Single substitutions in a nanobody against a DUF427 domain-containing protein

A helix-borne arginine, lying beside a largely hydrophobic patch of β-strands, marked the site examined on this DUF427 domain-containing protein from Methylobacteriaceae. No binding measurements entered this work, and every structure and outcome is a prediction.

Target sequence: MAADGRTLKVVHRASGTVLAEGPTGWGMTRFDGGIYIRRRHLVGGTFSVGIVPGLCVYKGFYLSLDYTPPDGPVERALGWIYVVPNPLLPFIWYRVAVPKDHPALDCIA

Starting nanobody sequence: QVQLVESGGGLVQAGGSLRLSCAASGRTSSIYTMGWFRQAQGKEREFVATINLANGNTYYTNSVKGRFTISRDDATNTVYLQMNSLKPEDTAIYYCAALVVDFGFLGRIAQFYDYWGQGTQVTVSS

Residues were numbered sequentially along each chain, without an antibody numbering scheme. In the starting model, the nanobody's CDR3 ran along the target strand spanning Thr46 to Val49 and also reached target Arg39, Ile81, Val83 and Tyr94. Each candidate carried one nanobody substitution and was compared with the baseline, the best design up to that point.

Candidate 1. D102T replaced a CDR3 aspartate that formed backbone-to-backbone hydrogen bonds with target Phe47 and Val49 and rested against Ser48. Taken on its own, the substitution was predicted to disfavor binding strongly, and it was dropped. The variant could not be placed reliably on the target. Threonine branches close to the backbone and may have fitted poorly where the two chains paired.

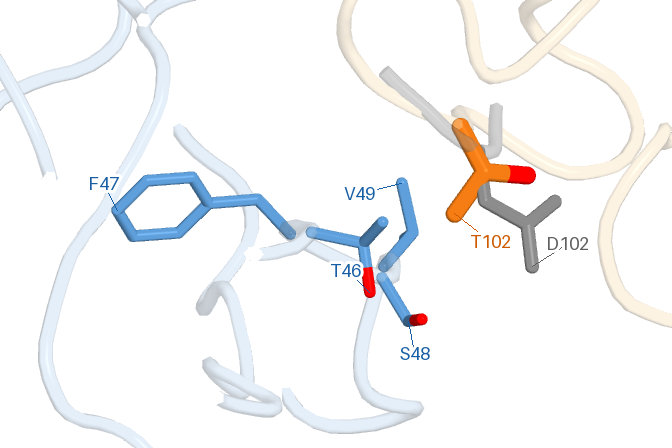
D102T near Thr46, Phe47, Ser48 and Val49, with the old side chain in gray, the new one in orange and target residues in blue. These views use one predicted model apiece and draw its polar contacts as dashes; the text follows the consensus of the predictions, so the two can differ.

Candidate 2. F103M exchanged a CDR3 phenylalanine that packed against target Arg39, Val49 and Ile81. The modelled affinity of the variant, set against the baseline, came out ahead, and F103M was carried forward. Methionine kept Val49 and Ile81 but no longer reached Arg39. Its flexible, unbranched chain probably adapted to these aliphatic residues better than a rigid ring did.

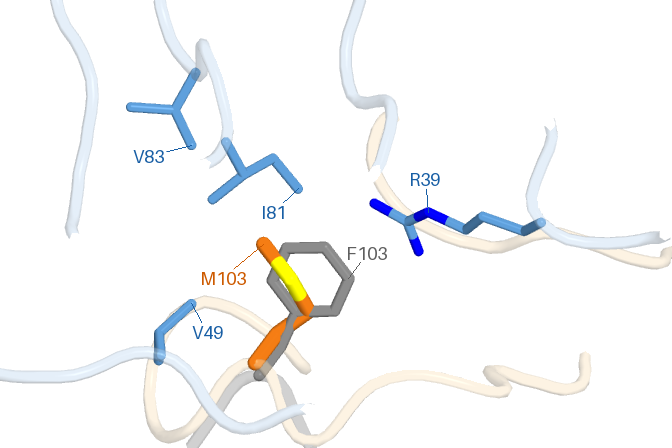
F103M with target Arg39, Val49, Ile81 and Val83.

Candidate 3. S30T added a methyl group to a CDR1 serine that had no persistent contact with the target. In silico, affinity was on par with the baseline, which was retained. Threonine packed against target Val43, while nanobody Arg27 lost a hydrogen bond to the backbone of target Leu42. The gain and the loss may have cancelled.

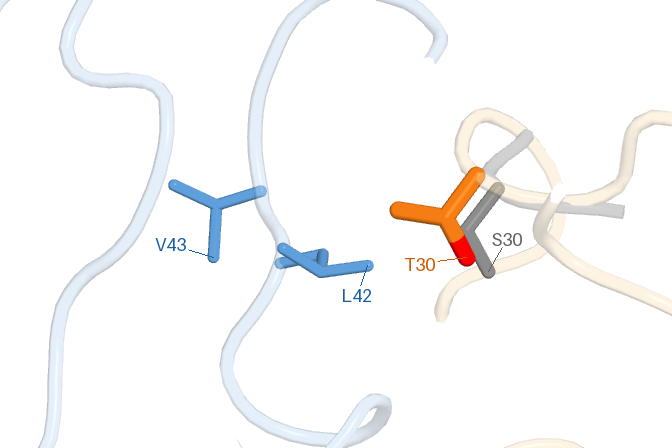
S30T beside target Leu42 and Val43.

Candidate 4. D114R reversed the charge of a CDR3 aspartate that lay against target Arg39 and formed a salt bridge with it. The substitution appeared in the calculations to disfavor binding heavily and was rejected. No dependable binding arrangement emerged. The likely cause was the exchange of an attractive ion pair for repulsion, next to a target segment with consecutive arginines at positions 38 to 40.

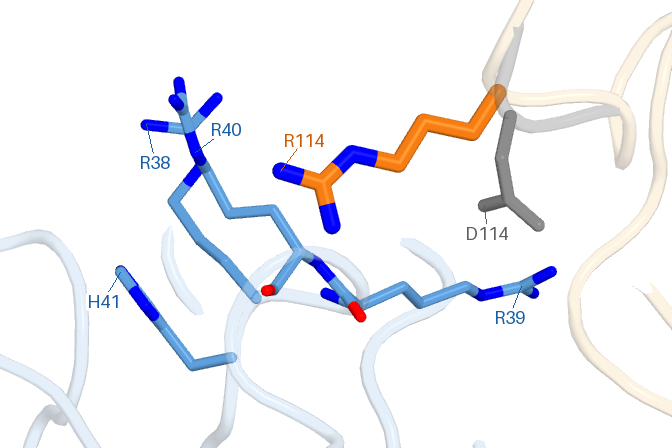
D114R, overlaid on the earlier design's pose, with target Arg38, Arg39, Arg40 and His41.

Candidate 5. F112Q put a polar amide in place of a CDR3 ring that packed against target Val83 and Tyr94, at a residue whose backbone hydrogen-bonded to target Arg39. Predicted affinity came out far behind the baseline, which stood. Glutamine kept the backbone bond and the Tyr94 contact and added a hydrogen bond to Arg39, but it lost Val83. Nanobody Gln1 also disengaged from target Arg40, and nanobody Gln111 lost its hydrogen bond to target Tyr94. The ring had probably both covered a hydrophobic surface and steadied the surrounding interface, roles that an added hydrogen bond could not replace.

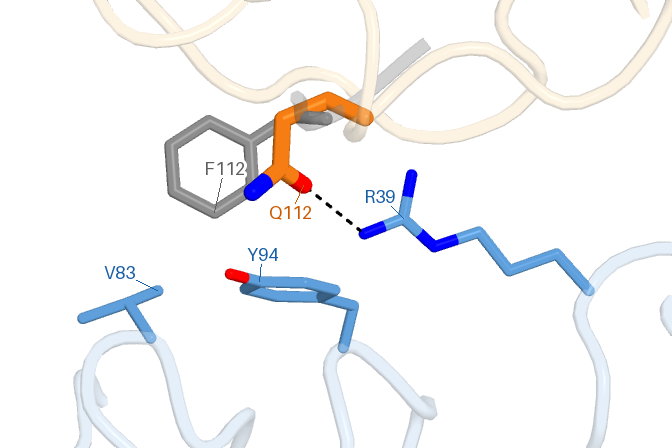
F112Q with target Arg39, Val83 and Tyr94.

Candidate 6. Y115Q altered a tyrosine at the end of CDR3 that only grazed target Arg40. In silico, affinity declined, and the baseline was kept. Glutamine made no lasting contact with the target. So light a contact explained little of the decline, and the ring may also have supported the base of the loop.

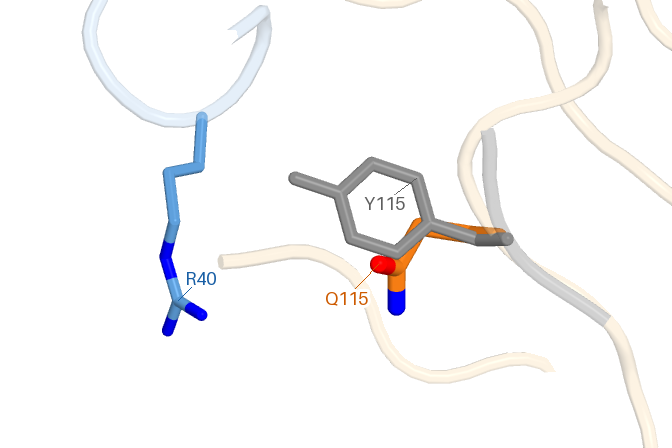
Y115Q near target Arg40.

Candidate 7. Y32G removed the side chain of a CDR1 tyrosine that leaned on target Thr46. Taken alone, it was predicted to disfavor binding and was not adopted. Glycine scarcely reached Thr46, and the hydrogen bond from nanobody Arg27 to the backbone of target Leu42 disappeared. Lost packing and a more mobile CDR1 were both plausible contributors.

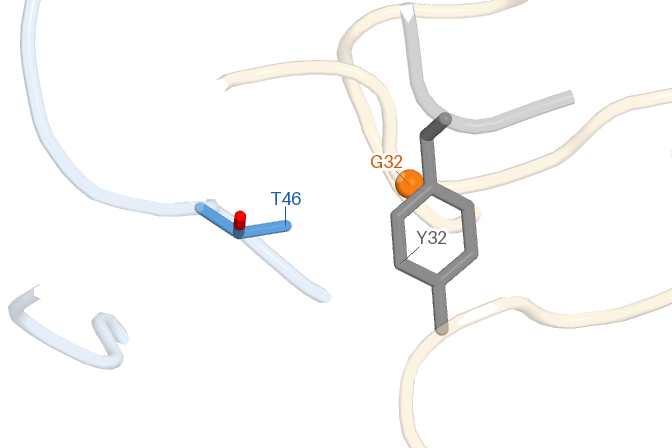
Y32G next to target Thr46.

Candidate 8. M103L substituted a branched side chain for the methionine seated on target Val49 and Ile81. The computed affinity fell behind that of the baseline, so methionine stayed. Leucine only brushed Arg39, Val49 and Ile81. Hydrophobicity alone therefore seemed insufficient here, and the reach and flexibility of methionine probably allowed a closer fit than either leucine or phenylalanine achieved.

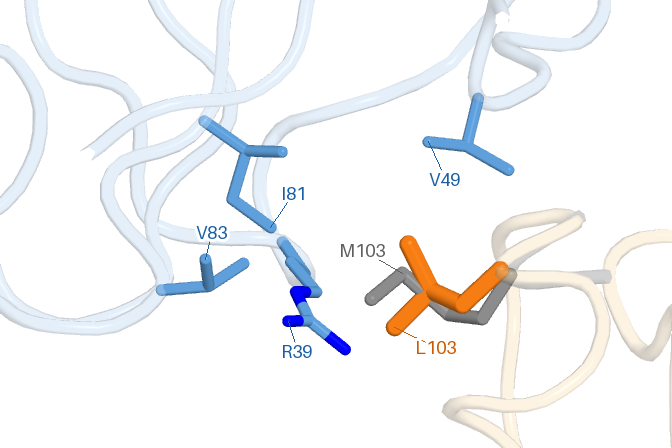
M103L among target Arg39, Val49, Ile81 and Val83.

Candidate 9. V101D introduced a negative charge at a CDR3 valine that packed against target Arg39 and Phe47. Modelled affinity declined sharply, and the candidate was discarded. Its position on the target was left uncertain. Although an aspartate might in principle pair with Arg39, the cost of stripping water from a carboxylate beside Phe47 probably outweighed any attraction.

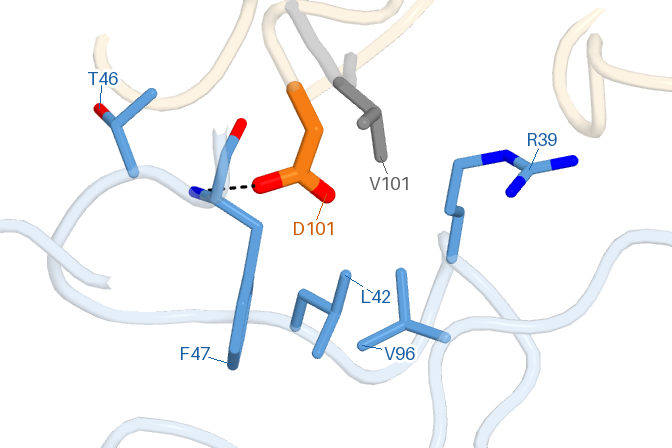
V101D with target Arg39, Leu42, Thr46, Phe47 and Val96.

Candidate 10. N52T changed a CDR2 asparagine that made no sustained contact with the target. On its own, the substitution was predicted to favor binding, and it joined F103M in the baseline. Threonine likewise stayed clear of the target, so the contacts did not explain the gain. An indirect effect on the nanobody's loop conformation was possible.

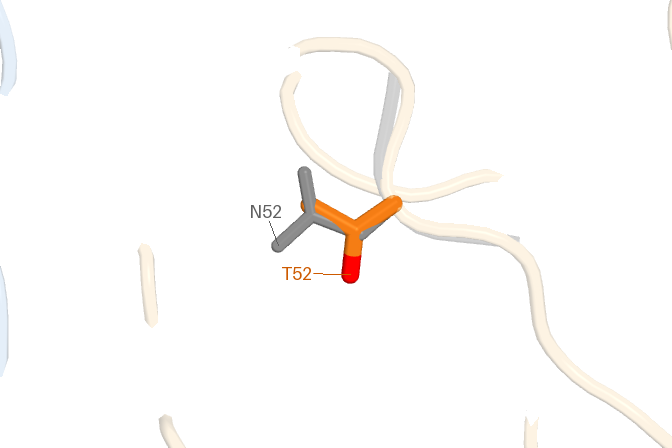
N52T, with no target residue close enough to be drawn.

Candidate 11. F105P replaced a CDR3 phenylalanine that did not consistently touch the target. Set against the baseline, the variant's predicted affinity came out behind, and phenylalanine was retained. Proline made no regular contact either, leaving no direct explanation at the interface. By restricting the backbone, it may have distorted the loop just beyond the segment paired with the target strand.

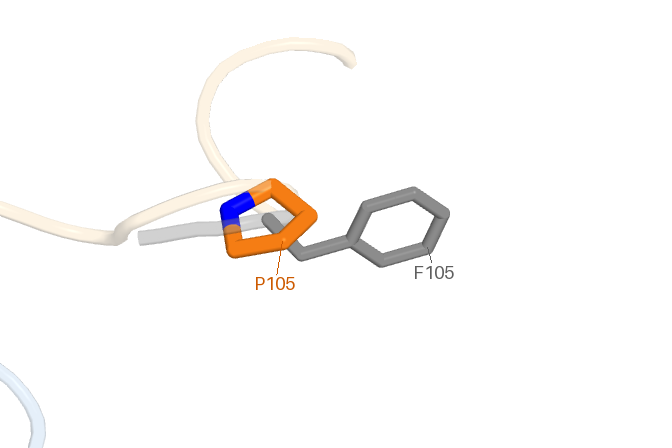
F105P, with no target residue within drawing range.

Candidate 12. S30T was tested again, now alongside N52T, at the CDR1 serine that still lacked a stable target contact. In silico, affinity matched that of the baseline, and serine remained. This time threonine merely skimmed target Leu42 and Val43. In both backgrounds, the extra methyl group seemed too peripheral to give a net benefit.

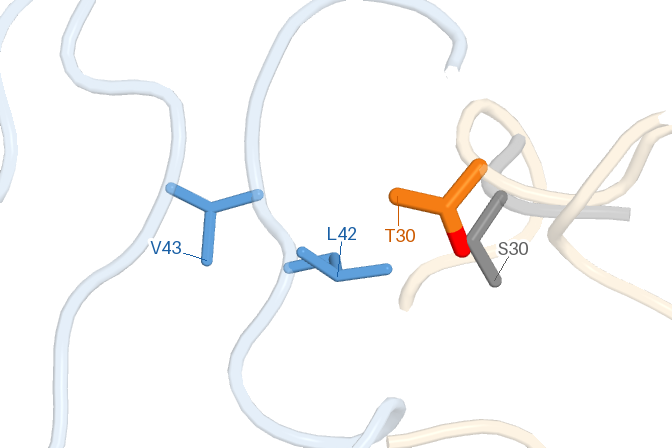
S30T near target Leu42 and Val43.

Candidate 13. D102N neutralized the aspartate that paired through its backbone with target Phe47 and Val49 and, in this baseline, both packed against and hydrogen-bonded to Ser48. The substitution appeared binding-neutral in the model and was not carried forward. Asparagine preserved all of these interactions. Together with D102T, this suggested that the position depended on the shape and hydrogen bonding shared by aspartate and asparagine, with the charge being dispensable.

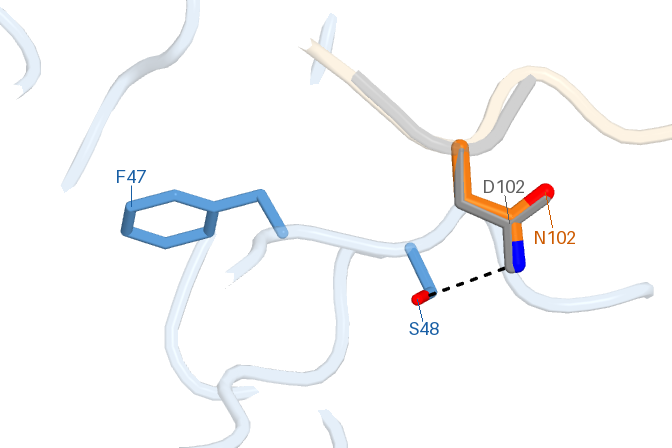
D102N with target Phe47 and Ser48.

Candidate 14. M103F restored the original phenylalanine in place of the methionine lying against target Val49 and Ile81. The computed affinity came out well behind the baseline, and methionine was kept. The ring again contacted Arg39 as well as Val49 and Ile81. As in candidate 2, touching more of the target brought no advantage, which pointed to quality of fit as the deciding factor.

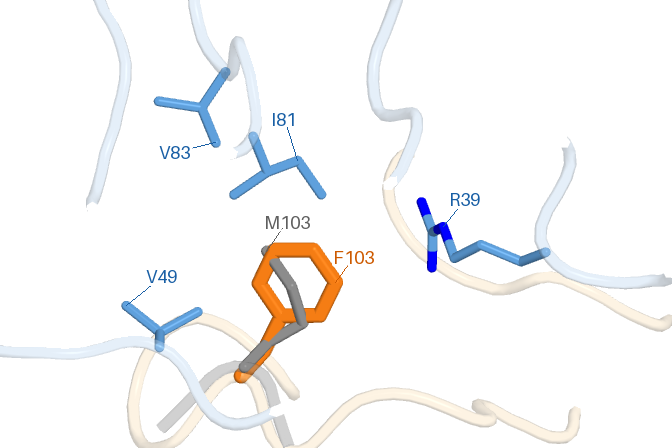
M103F with target Arg39, Val49, Ile81 and Val83.

Candidate 15. V100I lengthened a CDR3 valine that rested on target Arg39. Predicted affinity was level with the baseline, which did not change. Isoleucine made the same contact. Either branched side chain apparently sufficed to pack against the arginine, and the added carbon found no new partner.

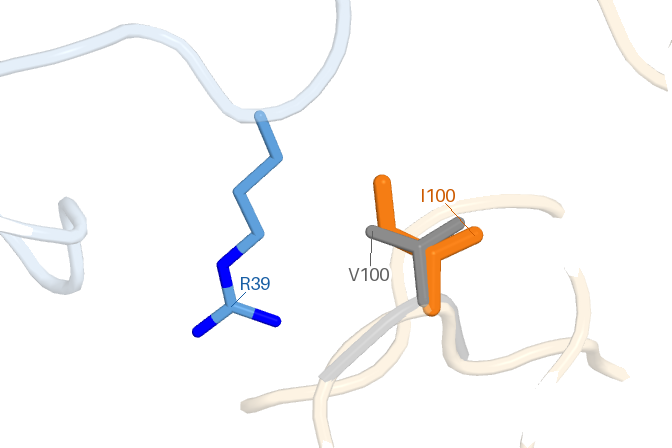
V100I beside target Arg39.

Candidate 16. T52V swapped a hydroxyl for a methyl group on the CDR2 threonine, which lay away from the target. Taken on its own, it was predicted to be binding-neutral, and threonine stayed. Valine also formed no steady interaction with the target. The earlier gain over asparagine thus probably did not require the hydroxyl and may have reflected the compact, β-branched shape common to threonine and valine.

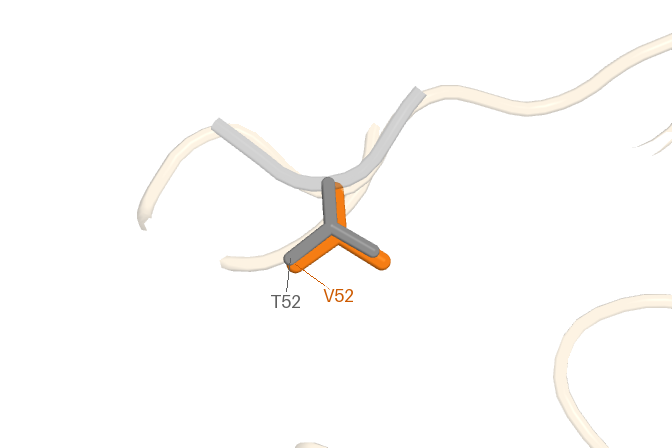
T52V, with no target residue near enough to be shown.

Candidate 17. L106V shortened a CDR3 leucine that made glancing contact with target Leu63 and Val83. The modelled affinity fell far behind the baseline, and the substitution was rejected. Valine still grazed Leu63 but no longer reached Val83. This small change in contacts did not readily account for so large an effect, although β-branching may also have disturbed the loop's conformation.

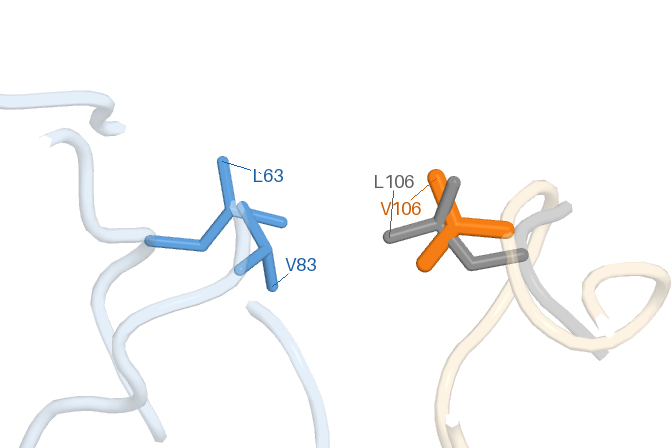
L106V with target Leu63 and Val83.

Candidate 18. G104L placed a bulky side chain on a CDR3 glycine that lightly touched target Val49. In silico, affinity declined steeply, so glycine was retained. Leucine packed against Val49, yet this closer contact did not compensate. Glycine may have permitted a backbone turn, or a close approach to the target strand, that leucine could not accommodate.

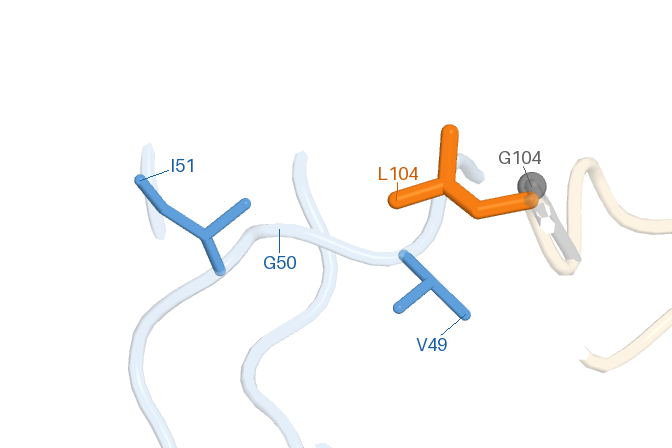
G104L with target Val49, Gly50 and Ile51.

Candidate 19. Q111L replaced a CDR3 glutamine that hydrogen-bonded to target Tyr94 and packed against it. The substitution was predicted to disfavor binding markedly, and the baseline stood. The modelling gave no trustworthy placement for the variant. Leucine has no side-chain hydrogen-bonding group, so loss of the polar link to Tyr94 was a likely cause.

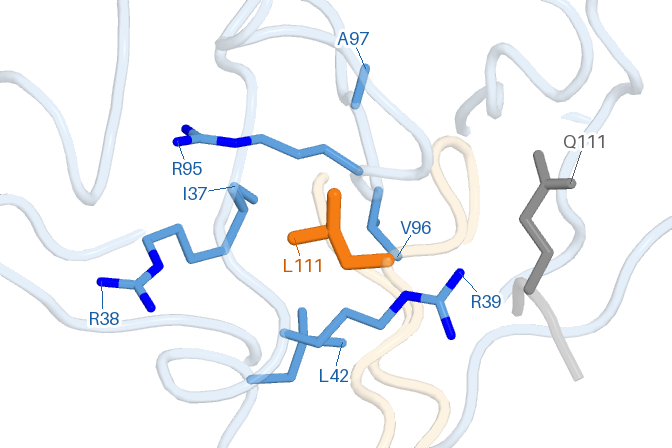
Q111L, overlaid on the earlier design's pose, with target Ile37, Arg38, Arg39, Leu42, Arg95, Val96 and Ala97.

The best design overall carried F103M and N52T. Its predicted binding was far better than that of the starting nanobody, and its interface was modelled with moderate confidence.

Final nanobody sequence: QVQLVESGGGLVQAGGSLRLSCAASGRTSSIYTMGWFRQAQGKEREFVATITLANGNTYYTNSVKGRFTISRDDATNTVYLQMNSLKPEDTAIYYCAALVVDMGFLGRIAQFYDYWGQGTQVTVSS

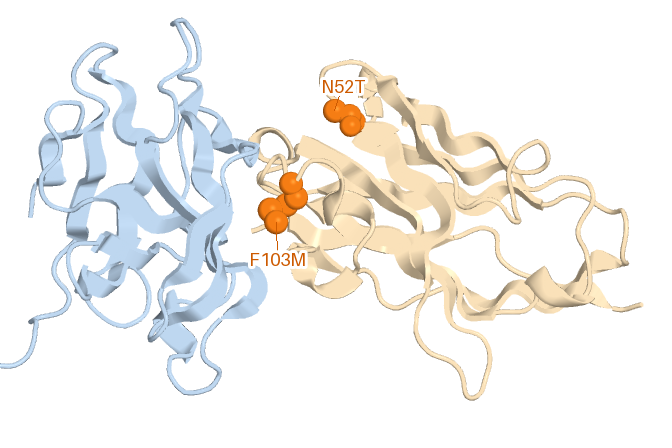
The final complex, with the target in pale blue, the nanobody in pale orange and the side chains that differ from the start as orange spheres.

The predictions favored a binder whose CDR3 both surrounded target Arg39 and paired with the strand at target Phe47 to Val49. Around Arg39, they favored aspartate at nanobody position 114 for the salt bridge, valine or isoleucine at 100, and a nonpolar valine at 101 that also met Phe47. Along the strand, aspartate or asparagine suited position 102, and methionine at 103 fitted target Val49 and Ile81 best of the residues tried. Target Val83 and Tyr94 were best served by the ring of nanobody Phe112, with nanobody Gln111 supplying a hydrogen bond to Tyr94. In supporting roles, the predictions favored keeping nanobody Tyr32, Gly104, Phe105, Leu106 and Tyr115, with threonine or valine at 52. They disfavored a positive charge facing Arg39, a carboxylate at 101, threonine at 102, phenylalanine or leucine at 103, polarity at 112, a nonpolar residue at 111, and added bulk, proline or shortening at 104, 105 and 106, respectively.